# A nanobody against a bacterial Pleckstrin homology domain-containing protein

The starting design was a nanobody (VHH) that laid its CDR3 loop along a strand of its target and against a neighbouring helix. The target was a bacterial Pleckstrin homology domain-containing protein from Lactobacillaceae, and the sequence used may be just one domain of it.

Target sequence: MYNQITITPTELIVSPAGLDRLWAMKGAIRVPWRHVTGIFRDQGAFEERKGFRLPGTAIPGLYYAGSFFYDGQRRFYNVRRNSPIVVITLINEGYDRLILSVENPATVIERVTGHLLNEA

Starting nanobody: QVQLVESGGGLVQAGGSLRLSCAASGFTSSIYDMNWFRRAPGKEREFVAAIRWSDDSTFYTDSVQGRFTISRDHAKNTVSLQMNSLRPEDTAVYYCAALAVTPDSVIYYWGQGTRVTVSA

Modelled complex:
């Protein structure tokens, strides 16, 4: 299961995939474009240090789903082993980063790039 | 990968002027825009000004149009923000930001900020 990223004229919308219980607690994450500060591909993110695990985080061995606190930042992971991973960076939101497995990272990055360059 | 160092902040009387400077280093060849953002006490970080690295086109938020001027020194990879006719409402931490673009990423890199205080 891959996270679904929806591009609208006003918002970036992330519909996390994963266990129904964890997903239901988080819902879709909606971010106005002025709060999106970047996106990049990061295949090392599954193995990276994630910091302090926060309540509601699931780590069943093959994925990370939930919130972490690291280096003064709150980060949302929903990543699977051996999957394409993007990192979305944010300001003025409850998370500083969203770290997500996505099916087509090049397509997502291209579409987000188009929005960020047009907002300038 | 891009390092940014701001300078020039300080205390100034309303109606006065300040000039902020920002030096960029590291992988600066990917810079698309250089920007200034600010965060007033109790407020969100907001866009102030940008300069397009390719053609020196400039962009300003409405509240600073006509009072602030962004400029760059091509030889030194520096950007400046000339702030004239300062008002108490301009009091904020000012952040230099580089918007960097590659085929695989679009991301803002941030400086640590420089404090500007405008007294009545």
């Amino acid at each position: 299961m891959y996270n679904q990223i929806t591009i609208t004229p006003t918002e970036l919308i992330v519909s996390p995939a994963g266990l129904d219980r964890l997903w239901a607690m988080k819902g879709a994450i909606r971010v106005p474009w002025r709060h999106v500060t970047g996106i990049f591909r990061d295949q090392g993110a599954f193995e990276e240090r994630k910091g302090f695990r926060l309540p509601g985080t699931a780590i069943p061995g093959l994925y990370y789903a939930g919130s972490f606190f690291y280096d003064g930042q709150r980060r949302f992971y929903n990543v699977r082993r051996n999957s394409p991973i993007v990192v979305i960076t944010l300001i003025n939101e409850g998370y500083d980063r969203l770290i997500l497995s996505v099916e087509n990272p090049a397509t997502v990055i291209e579409r987000v790039t188009g929005h960020l360059l047009n907002e300038a | 990968q891009v390092q940014l160092v701001e300078s020039g902040g300080g205390l100034v009387q309303a109606g006065g002027s300040l000039r902020l400077s920002c030096a960029a280093s590291g992988f600066t060849s990917s810079i698309y825009d250089m920007n200034w953002f600010r965060r007033a006490p109790g407020k969100e970080r907001e866009f102030v000004a940008a300069i397009r690295w390719s053609d020196d086109s400039t962009f300003y938020t409405d509240s600073v149009q006509g009072r602030f001027t962004i400029s760059r020194d091509h030889a030194k990879n520096t950007v400046s923000l000339q702030m004239n006719s300062l008002r108490p409402e301009d009091t904020a931490v000012y952040y230099c930001a580089a918007l960097a673009v590659t085929p695989d990423s679009v991301i803002y890199y941030w400086g640590q900020g420089t404090r500007v205080t405008v007294s009545a």

Residues are numbered sequentially along each chain, not by an antibody scheme. In CDR3, Val106 made a backbone-to-backbone hydrogen bond with target Ile39 and rested against Thr113 and Leu116 of the target helix. Binder Tyr108 paired its backbone with target Thr37, while binder Ser105 and Ile107 both met target Phe40, with Ile107 also covering target Gly38. Tyr32 in CDR1 lay against target Leu117, and framework Glu44 hydrogen-bonded to target His35 and touched target Asn92.

All structures and changes in binding described here were computed, and none was checked by experiment. Each trial mutated the parent sequence, meaning the best design up to that point.

## Around the end of the target helix

Trial 1 put lysine in place of Leu99, a CDR3 residue that only grazed target Leu117. The mutation was predicted to be advantageous and entered the parent sequence. Lys99 hydrogen-bonded to the backbone of target Leu116. The loop's other contacts shifted too: Val101 reached target Leu117, Val106 took over target Gly38 from Ile107, and Tyr108 lost its backbone bond. Carbonyls at the end of a helix lack their usual partners, which probably made this a good site for a lysine amine.

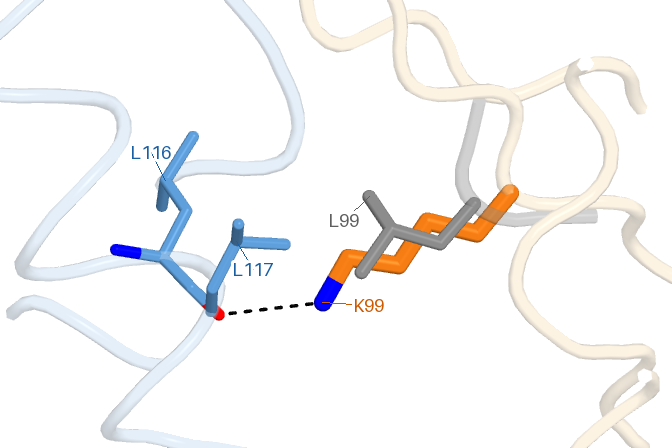
Lysine (orange) in place of binder Leu99 (gray), with target Leu116 and Leu117 in blue. Each close-up shows one of several predicted models, with close polar atoms joined by dashes; only those that persist from model to model count as bonds in the text.

Trial 2 placed serine in place of Asp33 in CDR1, where the aspartate had no lasting contact with the target. This was predicted to be advantageous and was kept. Ser33 made only faint contact with Ala120, the final residue of the target chain. The benefit may have come from removing a negative charge near that terminus.

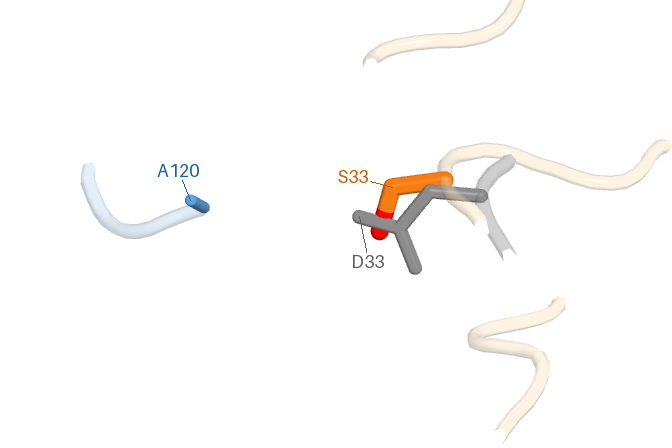
Serine in place of binder Asp33, beside target Ala120.

Trial 3 tested leucine in place of Lys99, which by then bonded to the backbones of target Leu116 and Glu119. The reversal was predicted to be severely damaging, so lysine stayed. Leu99 merely brushed target Leu116, Leu117 and Ala120. Binder Arg45 gained contact with target Ile91, and the CDR3 shifts of trial 1 were undone. Apparently none of this made up for the lysine's hydrogen bonds.

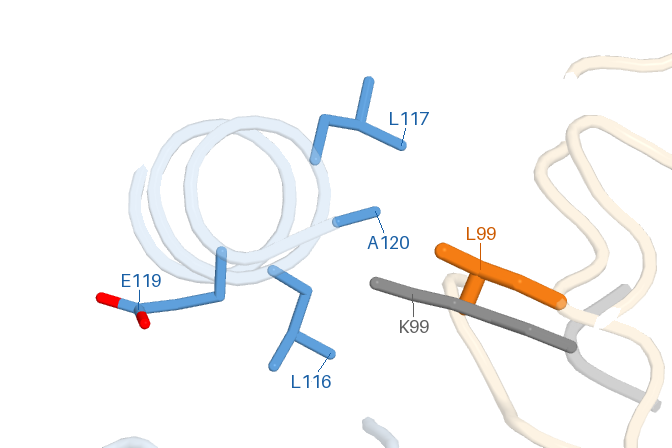
Leucine in place of binder Lys99, with target Leu116, Leu117, Glu119 and Ala120.

## The target's tail and strand edge

Trial 4 combined isoleucine in place of Phe59 with glutamine in place of Val106. Phe59, in CDR2, had leaned on target Ala120, while Val106 sat among target Gly38, Thr113 and Leu116 and bonded to target Ile39. The pair was predicted to be highly damaging and was dropped. No reliable bound arrangement emerged. A polar amide may have been a poor match for the groove between strand and helix, although the loss of the Phe59 ring could also have mattered.

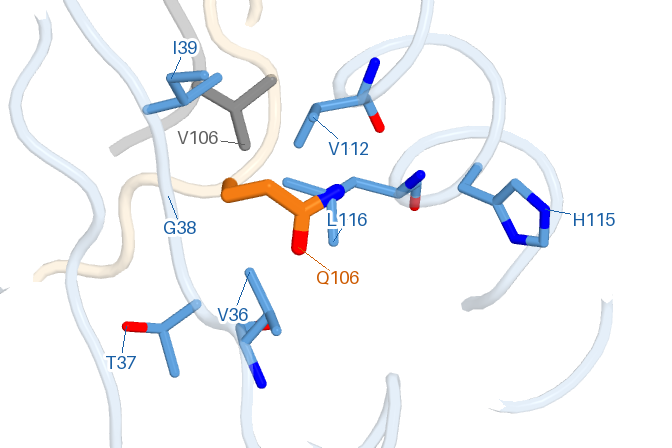
Glutamine in place of binder Val106, overlaid on the parent's pose, with target Val36 to Ile39, Val112, His115 and Leu116.

Trial 5 introduced histidine in place of Ala50, a CDR2 residue in contact with target Ala120. The prediction was that this would be damaging, and the parent sequence stood. His50 still touched that alanine, but binder Lys99 lost its bond to target Glu119. The ring may have crowded the target's tail.

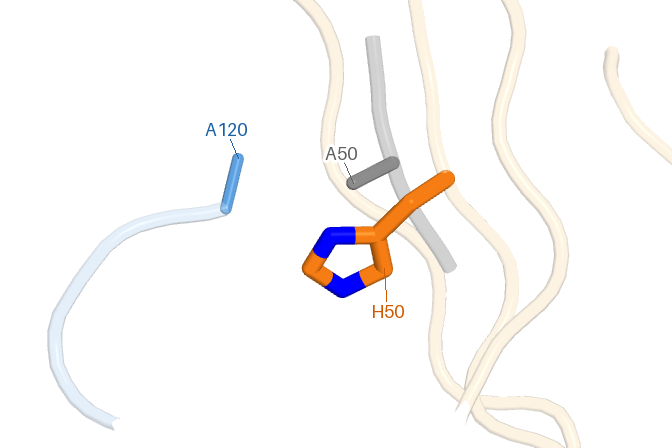
Histidine in place of binder Ala50, next to target Ala120.

Trial 6 tried leucine in place of Ala50, at the same contact with target Ala120. It too was predicted to be damaging and was set aside. Leu50 kept the contact and nothing changed elsewhere, so the contacts did not explain the result. Since a polar and a nonpolar replacement both fared worse, size was a plausible common cause.

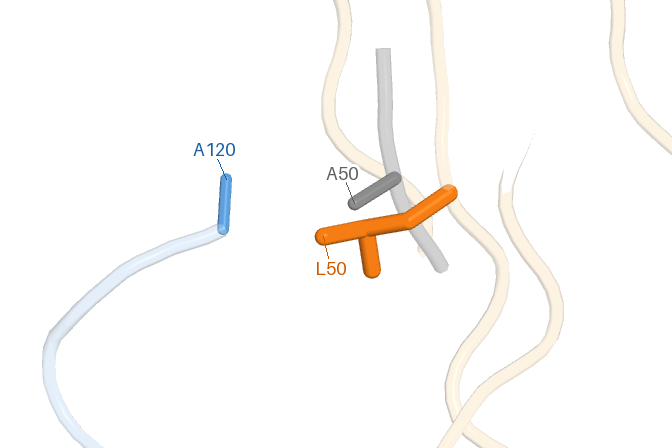
Leucine in place of binder Ala50, next to target Ala120.

Trial 7 paired arginine in place of Ser33 with leucine in place of Ile107. The serine had skimmed target Ala120, and the isoleucine had rested on target Phe40. Together they were predicted to be strongly damaging, and neither was retained. Arg33 hydrogen-bonded to the backbones of target Leu117 and Glu119, and Leu107 stayed on Phe40, so the contacts gave no clear cause. Arg33 might have competed with binder Lys99 for the helix end, but its effect was not isolated.

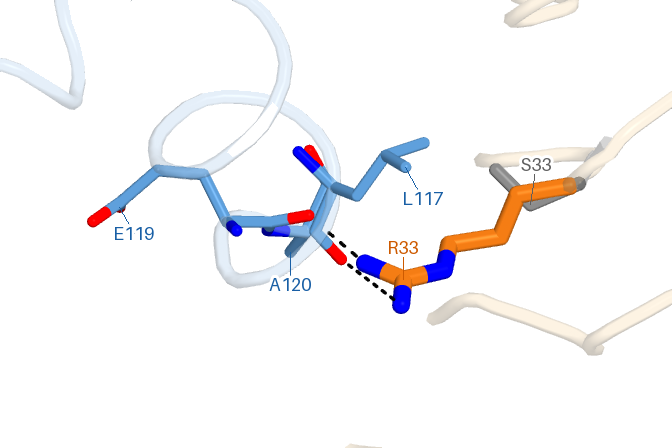
Arginine in place of binder Ser33, with target Leu117, Glu119 and Ala120.

Trial 8 used leucine in place of Asn35 and arginine in place of Ile107. Asn35, in CDR1, had been in marginal contact with target Ala120, and Ile107 lay on target Phe40. This combination was predicted to be advantageous, and both mutations were carried forward. The new residues touched the same partners as the old, leaving the gain unexplained. Arginine's hydrocarbon stem can lie on an aromatic ring much as isoleucine does, and Leu35 may have improved local packing, but this trial could not separate their effects.

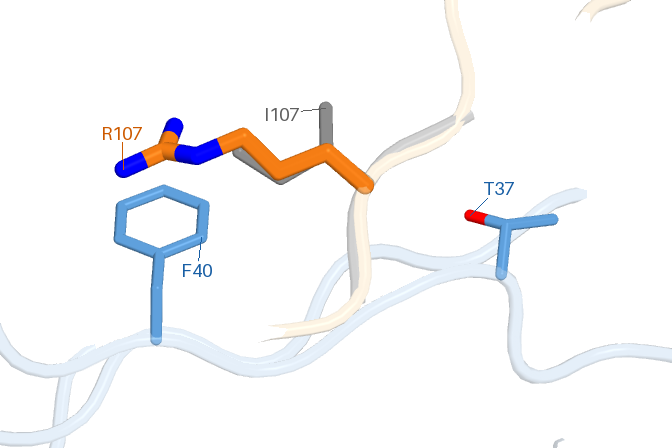
Arginine in place of binder Ile107, with target Thr37 and Phe40.

## The groove between strand and helix

Trial 9 put histidine in place of Val106, which contacted target Gly38, Thr113 and Leu116 and paired with the backbone of target Ile39. It was predicted to be severely damaging and was discarded. The model could not place the nanobody with any certainty. As with glutamine, a larger, polar side chain probably suited this mostly nonpolar groove poorly.

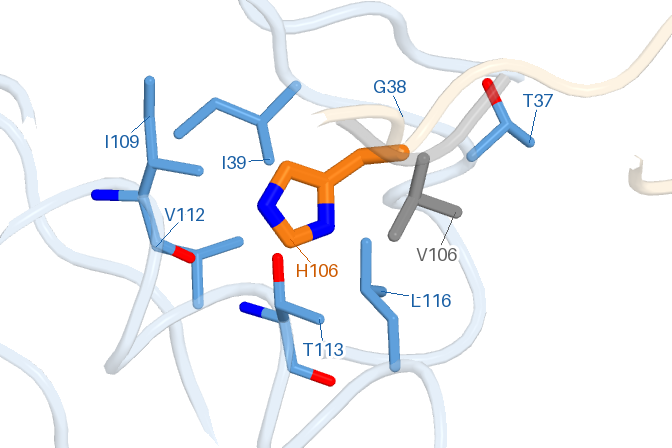
Histidine in place of binder Val106, overlaid on the parent's pose, with target Thr37 to Ile39, Ile109, Val112, Thr113 and Leu116.

Trial 10 set tryptophan in place of Val106, among the same groove contacts. The mutation was predicted to be very damaging, and valine remained. Trp106 kept the valine's contacts and added target Val36 and Thr37, while binder Tyr108 regained its backbone bond. However, binder Lys99 lost its bond to target Leu116, and binder Arg107 came close to the like-charged target Arg97. The bulky ring seemed to win local contacts at the expense of the fit elsewhere.

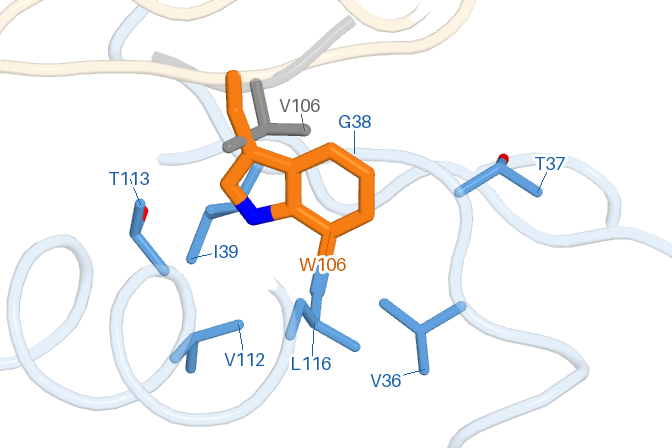
Tryptophan in place of binder Val106, with target Val36 to Ile39, Val112, Thr113 and Leu116.

Trial 11 examined serine in place of Asp104, a CDR3 residue at the fringe of target Ile39, Phe40 and Ile109. It was predicted to be tolerated, with essentially no change, and the parent sequence kept its aspartate. Ser104 made the same light contacts, suggesting that the charge contributed little there.

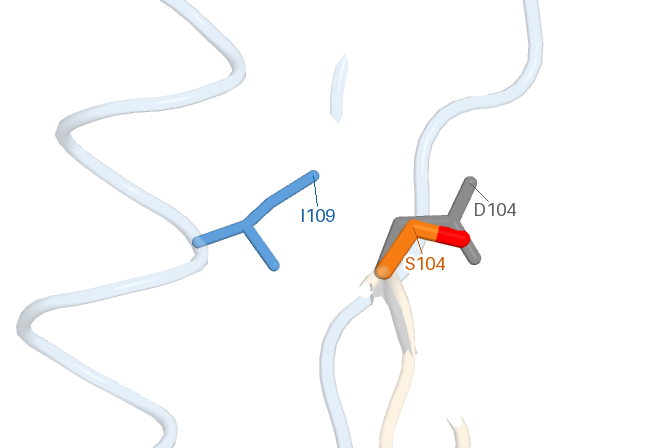
Serine in place of binder Asp104, near target Ile109.

Trial 12 brought phenylalanine in place of Tyr32 and leucine in place of Val106. Tyr32 had lain against target Leu117 and bonded to its backbone, while Val106 held its usual place between target Gly38, Thr113 and Leu116. The pair was predicted to be advantageous and joined the parent sequence. Phe32 stayed on Leu117 without the hydrogen bond. Leu106 kept the bond to target Ile39 and the helix contacts, trading Gly38 for Leu117. Binder Ala50 settled against target Ala120, and binder Tyr108 again paired with target Thr37. A better nonpolar fit around Leu117 was a likely reason, though neither mutation could be credited alone.

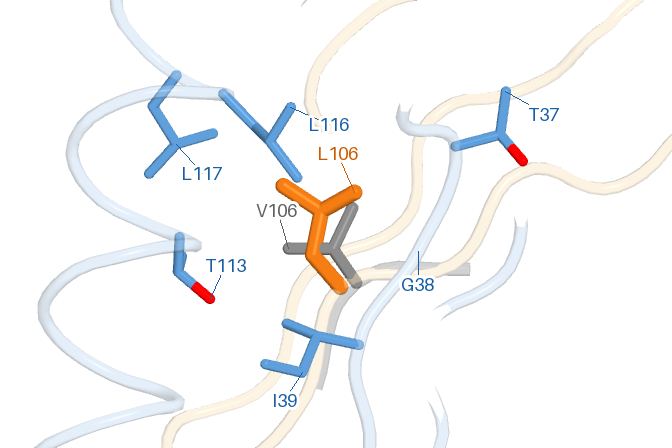
Leucine in place of binder Val106, with target Thr37 to Ile39, Thr113, Leu116 and Leu117.

Trial 13 took aspartate in place of Ser33 and valine in place of Leu106. Ser33 had lightly touched target Ala120, and Leu106 had bridged target Ile39 and the helix. This double reversal was predicted to be highly damaging and was not adopted. It gave no dependable model of the complex. The direction agreed with trials 2 and 12, but both residues had been present in the starting design, so their cost probably depended on the mutations made since.

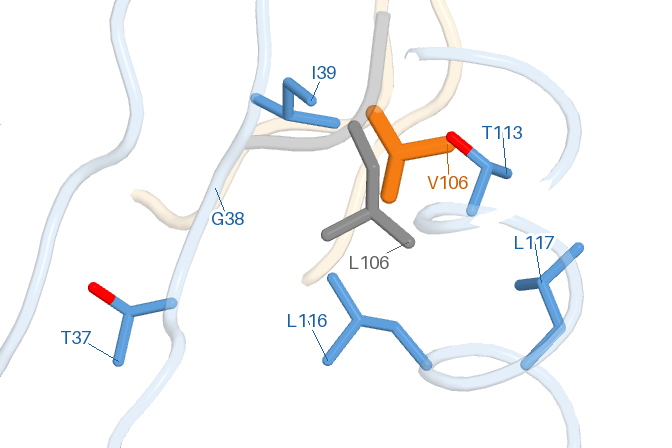
Valine in place of binder Leu106, overlaid on the parent's pose, with target Thr37 to Ile39, Thr113, Leu116 and Leu117.

## The surface around target Phe40

Trial 14 combined alanine in place of Ser33, at the edge of target Ala120, with aspartate in place of Ser105, which sat against target Phe40. The result was predicted to be strongly damaging, and both serines stayed. The nanobody's position became too uncertain to assign contacts. A carboxylate pressed against an aromatic ring would be costly to strip of water, but the lost Ser33 hydroxyl could not be ruled out.

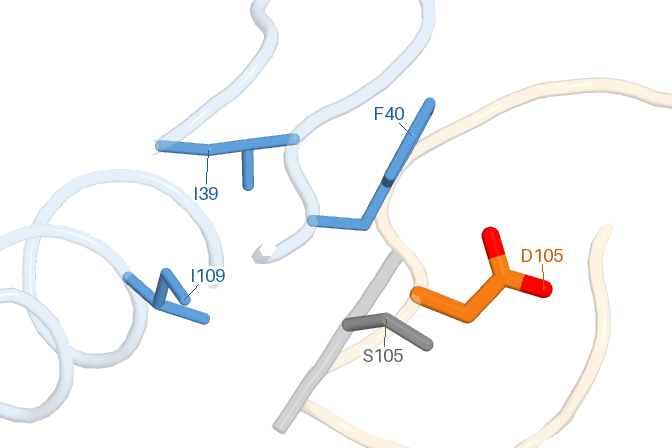
Aspartate in place of binder Ser105, overlaid on the parent's pose, with target Ile39, Phe40 and Ile109.

Trial 15 tested methionine in place of Val101 and tryptophan in place of Ser105. Val101 had only glanced off target Thr113 and Leu117, while Ser105 met target Phe40. These mutations were predicted to be severely damaging and were left behind. Again no trustworthy binding mode appeared. Either larger side chain might have kept CDR3 from lying along the target strand.

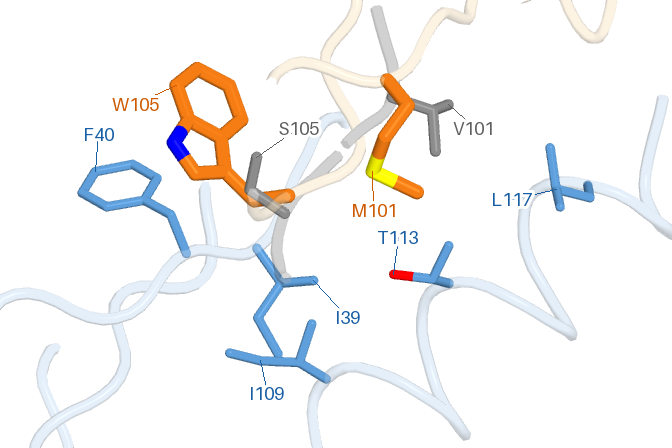
Tryptophan in place of binder Ser105 and methionine in place of binder Val101, with target Ile39, Phe40, Ile109, Thr113 and Leu117.

Trial 16 put isoleucine in place of Arg107, which rested on target Phe40. The reversal was predicted to be tolerated and roughly neutral, so the parent sequence was unchanged. Ile107 made the same contact. The positive charge therefore seemed unnecessary, which pointed to Leu35 as the likelier source of the gain in trial 8, although the surrounding sequence had since changed.

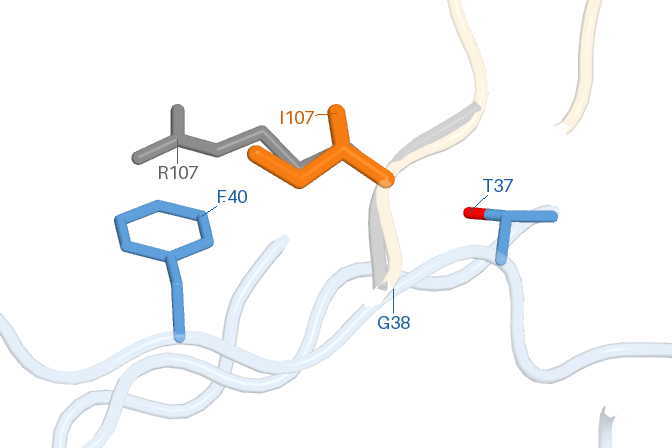
Isoleucine in place of binder Arg107, with target Thr37, Gly38 and Phe40.

## The whole interface

The best design was the one from trial 12. It carried Phe32, Ser33, Leu35, Lys99, Leu106 and Arg107, a set predicted to be highly advantageous relative to the start, and its interface was modelled with confidence.

Final nanobody: QVQLVESGGGLVQAGGSLRLSCAASGFTSSIFSMLWFRRAPGKEREFVAAIRWSDDSTFYTDSVQGRFTISRDHAKNTVSLQMNSLRPEDTAVYYCAAKAVTPDSLRYYWGQGTRVTVSA

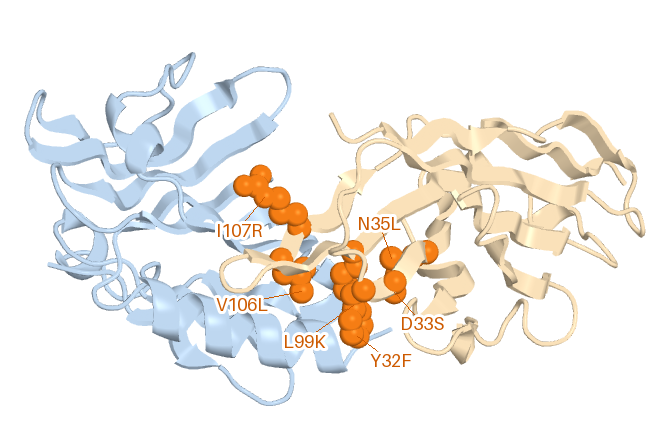
The final complex, with the target in pale blue, the nanobody in pale orange and side chains that differ from the start as orange spheres.

The predictions favored a CDR3 that paired its backbone with target Ile39 and Thr37 through binder positions 106 and 108. They preferred a medium-sized aliphatic side chain at 106, with leucine alongside Phe32 doing best against the target helix. Lysine at 99, bonding to the backbone of target Leu116, Glu119 and Ala120, had the clearest support. Near the target's tail, the favored binder residues were small and uncharged at 33 and 50, and probably leucine at 35. Against target Phe40, serine remained at 105, and either arginine or isoleucine served at 107. Framework Phe37, Glu44 and Arg45 added contacts with target Ile91 and Asn92 but were never varied.

The predictions argued against leucine at 99, histidine or tryptophan at 106, larger residues at 50 and aspartate at 33. Glutamine at 106, arginine or alanine at 33, and aspartate or tryptophan at 105 were also suspect, but were seen only in paired mutations.